# A helical minibinder against the Cestrum yellow leaf curling virus peptidase

The target was the peptidase A3A domain of the enzymatic polyprotein of Cestrum yellow leaf curling virus. The site combined a long helix, rich in leucine and isoleucine, with a neighbouring patch of strands and loops.

Target sequence: NPNATFITVKINDVFINAYVDTGATICLADPKIKLKWVKMEKPIKISIADKSVQEIWHRAEMVEIWIRNYKFVAATVCQKSSGMDFVIGNNFLRLYQPFIQGLNYIKLRAPLDKDINQPSKMIYIPVTTPSKILQFAILEKLQDILFELHVQENSKTPLELKVSSTLEEVCDENPLDVKNTNTELVKIELINPEKEVNVPNNIP

The binder had 74 residues arranged in two helices.

Starting sequence: SKESELLKKDNQINQDSVVYLKMLLKELKKFKKSKSSKKDKKEFKKDLRKRLSDHMSKIDREKKKVLEELQALN

Folding the sequences together gives this model.
Amino acid sequence: NPNATFITVKINDVFINAYVDTGATICLADPKIKLKWVKMEKPIKISIADKSVQEIWHRAEMVEIWIRNYKFVAATVCQKSSGMDFVIGNNFLRLYQPFIQGLNYIKLRAPLDKDINQPSKMIYIPVTTPSKILQFAILEKLQDILFELHVQENSKTPLELKVSSTLEEVCDENPLDVKNTNTELVKIELINPEKEVNVPNNIP
Amino acid sequence: SKESELLKKDNQINQDSVVYLKMLLKELKKFKKSKSSKKDKKEFKKDLRKRLSDHMSKIDREKKKVLEELQALN
């Protein structure tokens, strides 16, 4: 069983494979993610899995985290996590409770809409499973080879060929994909170590 | 339970797709290594693109149905 839970989020119009970590007190973002970082007056000390203590000096408030078509908001601190660009922590999970974690999905309470007369509902967020990651990797490879063969025969630009050879208009039909006018593809960065995810011992 | 069945179905859809896509990839790699005419290459690429497109459309529809059923359990 894949025990690590990843979901695709969009932050600053960039798709990120975010790790859902019930052991993290607060959301963490790699410094390369351009957030409105503010230096804190006092550092936050965090004990990581190997028991070493790290100091965190920068915080971003009100970080907009888009999941499917919903805007979630949570404070995030700046820390380079081992191989992970963004970590969803307990501050986020408590804001959108109840948090229910399954094998292929998580459930969160939807962010409140402008219409406060409607009760908020639970939404299903598909987990990025190892089989789905592998599916995307194989598809990308197929498209690359088909593209290579097509370029040898035609004068079309690489971008035009890639658009025509993909399963066109898979915009927003996949929860991991938000409509993209610039044809930017979400790339899941598990290609080299497919199973980079550590298994948590306790899943709430 | 119904939720458990839906989750198993979702995972099975992904796993079945991986098997099929791996098969297509093997066919494509084998074809790339073969000596074939320009006409045969064009026909192969057209067929493979159609099969890939049809497959991904099928997978998309099946996964959408599962997601809708999961949402309905709320």

Each mutant was ranked against its parent, the best design up to that point. All structures and binding outcomes described here came from computation, and none was measured.

## Polar contacts and the strand edge

The first mutant changed binder Arg49 to Leu, Ser53 to Ile and Leu70 to Phe. Arg49 had grazed target Leu146, Ser53 had lacked a steady partner, and Leu70 had rested on target Tyr124. This variant was predicted to bind worse and was set aside. It could not be placed reliably on the target, so the contacts offered no explanation.

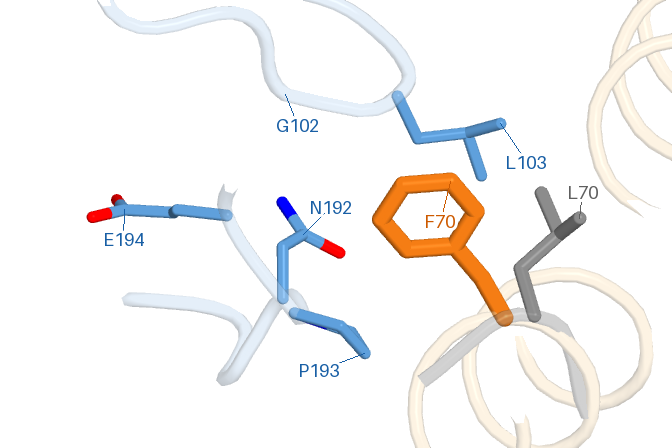
Binder Leu70 to Phe near target Leu103, Asn192 and Pro193, with the parent laid onto the new pose, the old side chain gray, the new one orange and target residues blue. Dashes in these pictures mark polar contacts in a single prediction; the text counts only contacts that most of the models share.

Binder Ser17, which hydrogen-bonded to target Gln135, was changed to Leu. With this replacement, the binder was expected to bind less tightly, and Ser17 stayed. The mutant's pose was uncertain, but a leucine side chain cannot hydrogen-bond, and its bulk may have fitted poorly beside the glutamine.

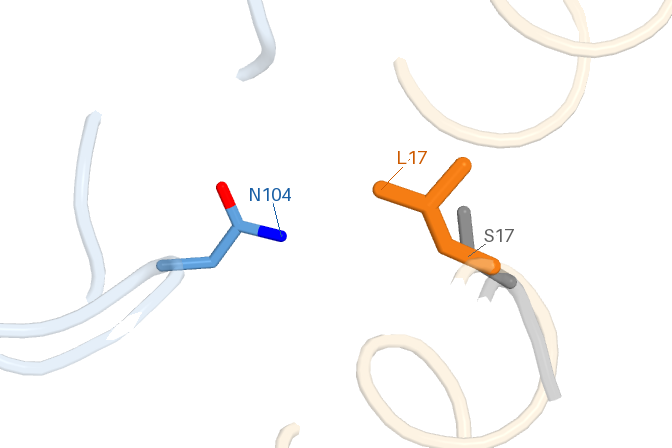
Binder Ser17 to Leu near target Asn104, with the parent laid onto the new pose.

Binder Lys45 to Asp, Asp60 to His and Gln71 to Val came together. Lys45 had formed a salt bridge with target Glu153, Gln71 had hydrogen-bonded to the backbone of target Tyr124, and Asp60 had made no lasting contact. Introducing them brought a predicted decline in binding, and the parent was kept. No dependable pose emerged. An acid facing Glu153 and the loss of the glutamine's amide were both plausible causes.

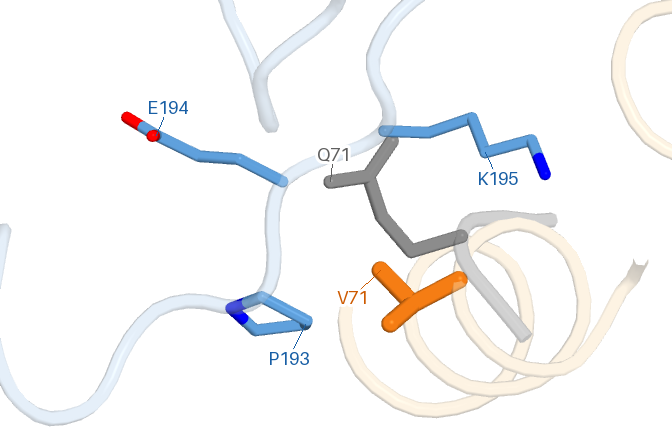
Binder Gln71 to Val near target Pro193, Glu194 and Lys195, with the parent laid onto the new pose.

Another mutant changed binder Glu3 to Phe and Gln71 to Trp. Glu3 had lain against target Tyr105 and hydrogen-bonded to it, while Gln71 had held the target backbone at Tyr124. In simulations of the complex, this variant was predicted to bind less favorably than the parent and was dropped. Its placement was unresolved, though trading two hydrogen-bonding residues for bulky rings may have suited the strands poorly.

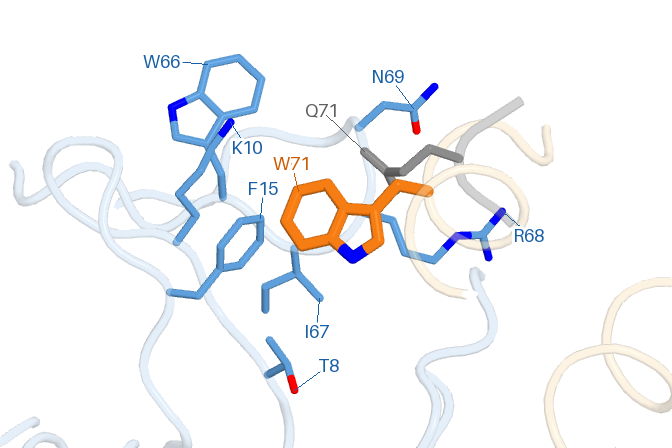
Binder Gln71 to Trp near target Phe15, Trp66 and Arg68, with the parent laid onto the new pose.

## The long target helix and the binder's C-terminus

Binder Lys29 to Ile was paired with Asn74 to Asp. Lys29 had leaned on target Ile145, and Asn74 had hydrogen-bonded to the backbone of target Met122. The variant was predicted to bind far better and became the parent. Ile29 met target Val163, while Asp74 formed a salt bridge with target Lys107 and both touched and hydrogen-bonded to target Tyr124. Binder Glu3, Leu7 and Asn11 also gained contacts with target Tyr124, Pro126 and Thr129, respectively. The nonpolar contact, the charge pair or the wider engagement of the first helix could each have contributed.

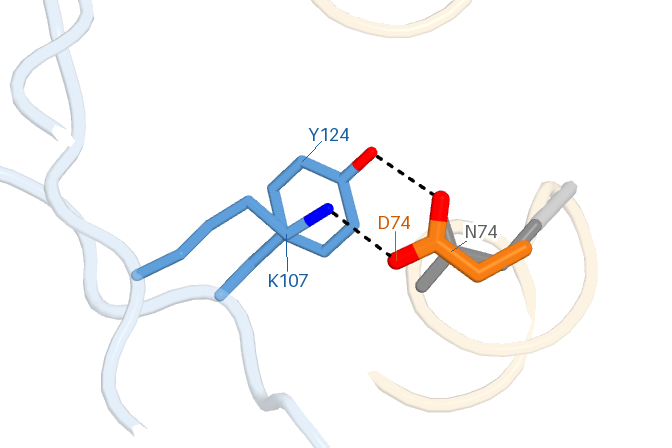
Binder Asn74 to Asp near target Lys107 and Tyr124, with the parent laid onto the new pose.

Binder Leu28, nestled against target Leu142, Ile145 and Leu146, was changed to Ala, and binder Ile29, on target Val163, to Glu. With both replacements, the binder was expected to bind about as tightly, so the parent stood. Ala28 retained only Ile145, which Glu29 just brushed. The pose shifted, bringing binder Phe31 onto target Leu149 and binder Lys41 into a hydrogen bond with target Gln152, which perhaps offset the lost packing.

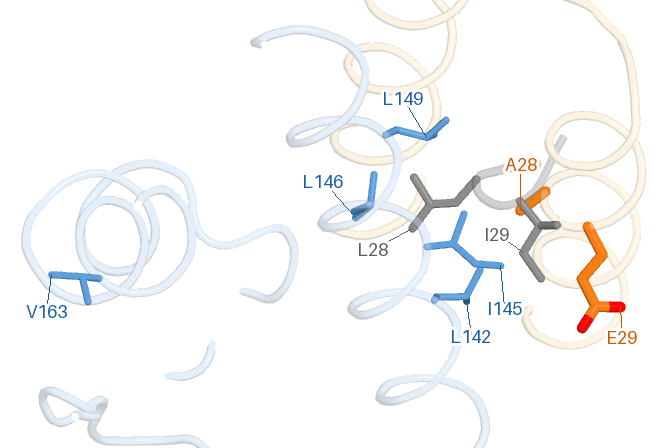
Binder Leu28 to Ala and Ile29 to Glu, with target Leu142, Ile145, Leu146, Leu149 and Val163.

The next mutant combined binder Leu52 to Ile, Lys64 to Asp and Asp74 back to Asn. Leu52 had lightly touched target Leu139 and Leu142, Lys64 had had no regular partner, and Asp74 had engaged target Lys107 and Tyr124. The result was an improvement in computed binding, and all three were carried forward. Ile52 settled against Leu142, Asp64 grazed target Asn69, and Asn74 kept a hydrogen bond to Tyr124 without the salt bridge. Isoleucine's branching may have fitted the helix surface better, although its effect was not isolated.

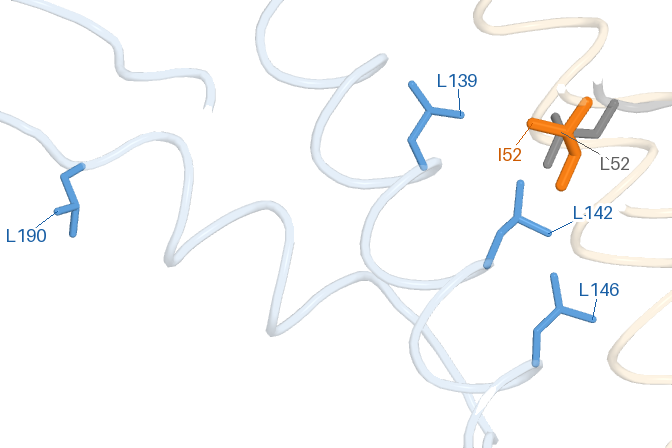
Binder Leu52 to Ile, with target Leu139, Leu142, Leu146 and Leu190.

Binder Gln71, which by then hydrogen-bonded to target Arg68 and lay against target Ile123, was changed to Asp. The modelled variant bound more favorably than the parent and took its place. Asp71 formed salt bridges with target Arg68 and Lys121, kept Ile123 and hydrogen-bonded to the target backbone at Tyr124. Binder Asn74 added hydrogen bonds to target Lys107 and the Met122 backbone. A short acid probably complemented this basic patch, consistent with the poorer predictions for mutants that included Val or Trp here.

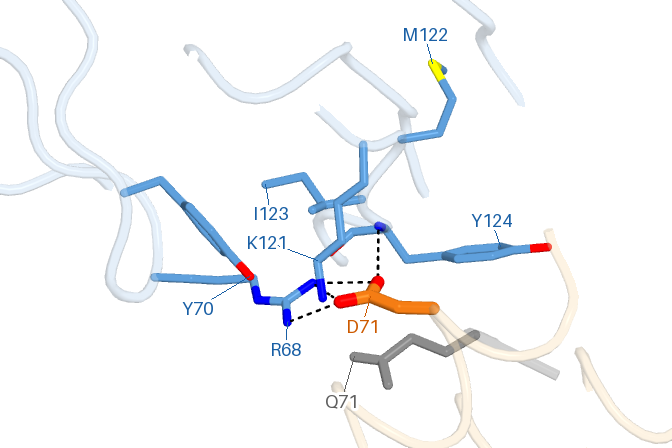
Binder Gln71 to Asp, with target Arg68, Lys121, Ile123 and Tyr124.

## The Arg68 loop and the start of the target helix

Binder Lys63, in marginal contact with target Lys132, was changed to Ser. This variant was predicted to bind about equally and was not retained. Ser63 had no steady contact, and any repulsion between the two lysines had apparently cost little.

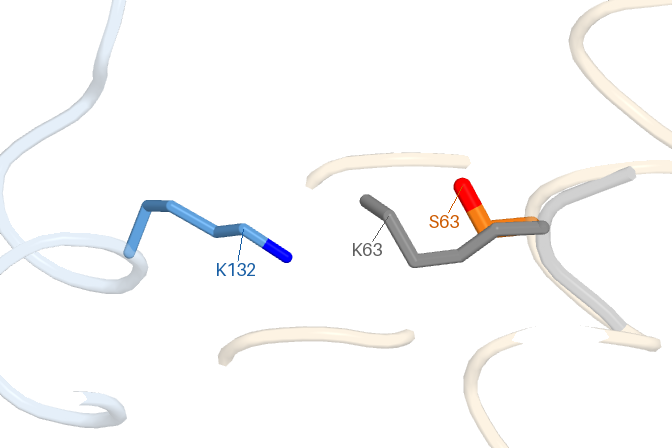
Binder Lys63 to Ser, with target Lys132.

Binder Met56 to Ile was combined with Leu67 to Phe. Met56 had rested on target Leu139, and Leu67 on target Arg68 and Pro126. With this pair, binding was expected to be about as tight, and the parent remained. In a shifted pose both residues kept their partners, Ile56 adding target Glu196 and Phe67 adding target Asn202 and Pro204. These extra contacts near the target's C-terminus seemed to be worth little.

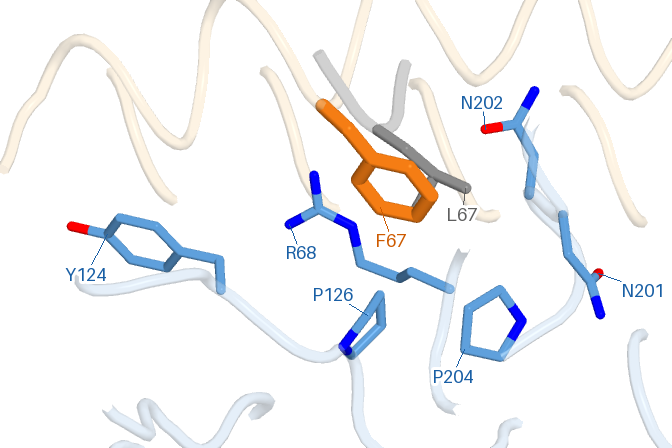
Binder Leu67 to Phe, with target Arg68, Pro126, Asn202 and Pro204.

Binder Val18, which sat against target Leu134 and Gln135, was changed to Leu. The replacement gave no clear shift in predicted binding, so Val18 stayed. Leu18 also reached target Ser131 and Ile138, but binder Asn14 lost its packing against target Ser131 and Lys132. The longer side chain seemed merely to redistribute contacts.

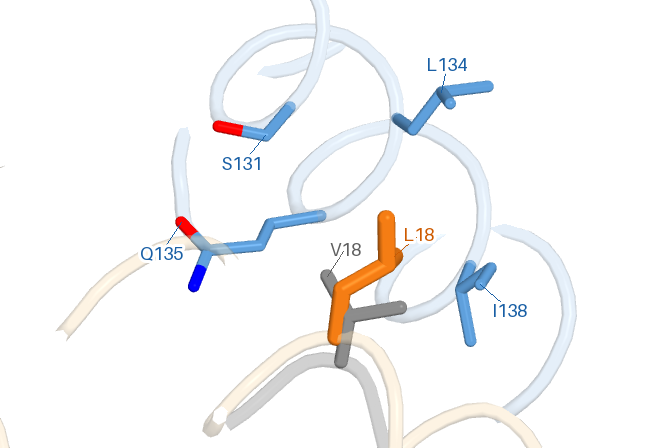
Binder Val18 to Leu, with target Ser131, Leu134, Gln135 and Ile138.

Binder Leu67, on target Arg68 and Pro126, was changed to Arg, and binder Leu73, which skimmed target Tyr124, to Val. This mutant was predicted to bind less favorably than the parent and was discarded. Val73 still only skimmed Tyr124. Arg67 kept the old packing but put a positive charge beside Arg68, and binder Glu3 lost its hold on target Tyr105. Repulsion was a likely cause, since uncharged Phe had been tolerated at position 67, but a role for Val73 could not be excluded.

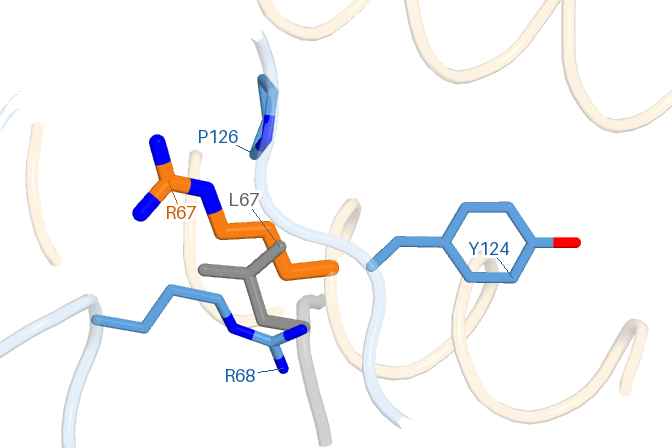
Binder Leu67 to Arg, with target Arg68, Tyr124 and Pro126.

## Nonpolar contacts at both ends of the site

Binder Leu28 to Ala and Leu67 to Phe were then tested together. Leu28 had covered target Leu142, Ile145 and Leu146, and Leu67 had contacted target Arg68 and Pro126. The variant was predicted to bind about as well, and the parent was unchanged. Phe67 kept both partners, while Ala28 reached only Ile145. Binder Leu24 came against target Leu142, possibly compensating for the smaller side chain.

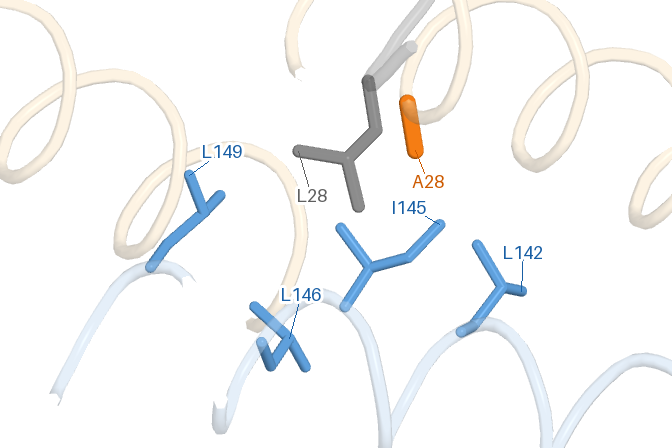
Binder Leu28 to Ala, with target Leu142, Ile145, Leu146 and Leu149.

A further mutant changed binder Leu7 to Tyr, Leu28 to Ser and Lys42 to Gln. Leu7 had lain on target Tyr105 and Pro126, Leu28 on target Leu142, Ile145 and Leu146, and Lys42 had lacked a stable contact. With these replacements, the binder was expected to bind slightly less tightly, and none was kept. Tyr7 added target Asn104 and Tyr124, Gln42 hydrogen-bonded to target Glu153, and Ser28 touched only Ile145. A hydroxyl on this nonpolar surface may have cost more than alanine had, though the three effects were not separable.

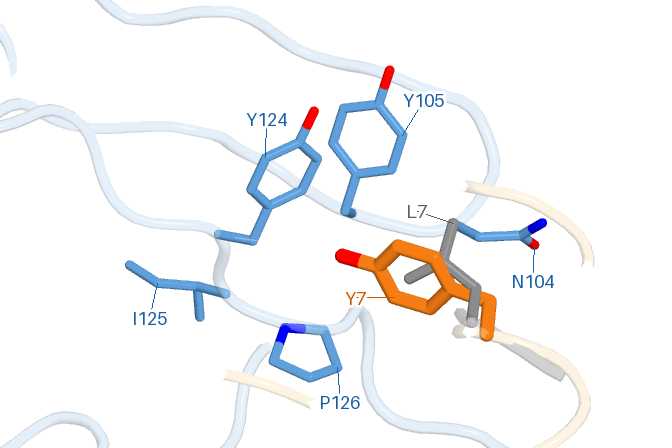
Binder Leu7 to Tyr, with target Asn104, Tyr105, Tyr124 and Pro126.

## The whole interface

The top-ranked design carried Lys29 to Ile, Leu52 to Ile, Lys64 to Asp and Gln71 to Asp. It was predicted to bind far better than the start, with a confidently modelled interface.

Final sequence: SKESELLKKDNQINQDSVVYLKMLLKELIKFKKSKSSKKDKKEFKKDLRKRISDHMSKIDREKDKVLEELDALN

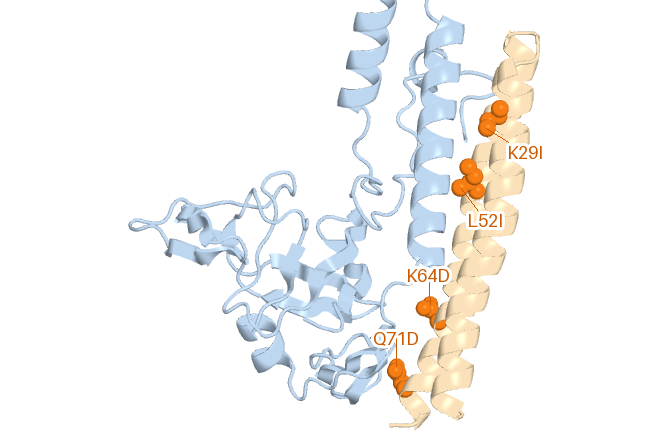
The final complex, with the target pale blue, the binder pale orange and side chains that differ from the start as orange spheres.

Along the target helix, the predictions favored a nonpolar binder face built from Val18, Leu21, Leu25, Leu28, Phe31, Leu48, Ile52 and Met56. Polar contacts bordered it, with binder Ser17 meeting target Gln135 and binder Lys32 and Lys45 pairing with target Glu148 and Glu153. Binder Ile29 and Asp64 arrived in improved mutants, but neither was tested alone or held a steady contact in the final model.

At the strands, the clearest preference was for Asp at binder position 71, between target Arg68 and Lys121. Binder Glu3, Asn11 and Asn74 supplied hydrogen bonds at this end of the site, and Leu7, Leu67 and Leu70 supplied nonpolar packing.

The predictions disfavored Leu at binder position 17. With less certainty, because other replacements came alongside, they also argued against a positive charge at 67, an acid at 45, Val or Trp at 71, Phe at 3 or 70, and Ser at 28. Larger nonpolar side chains at 18 and 67 brought no predicted gain.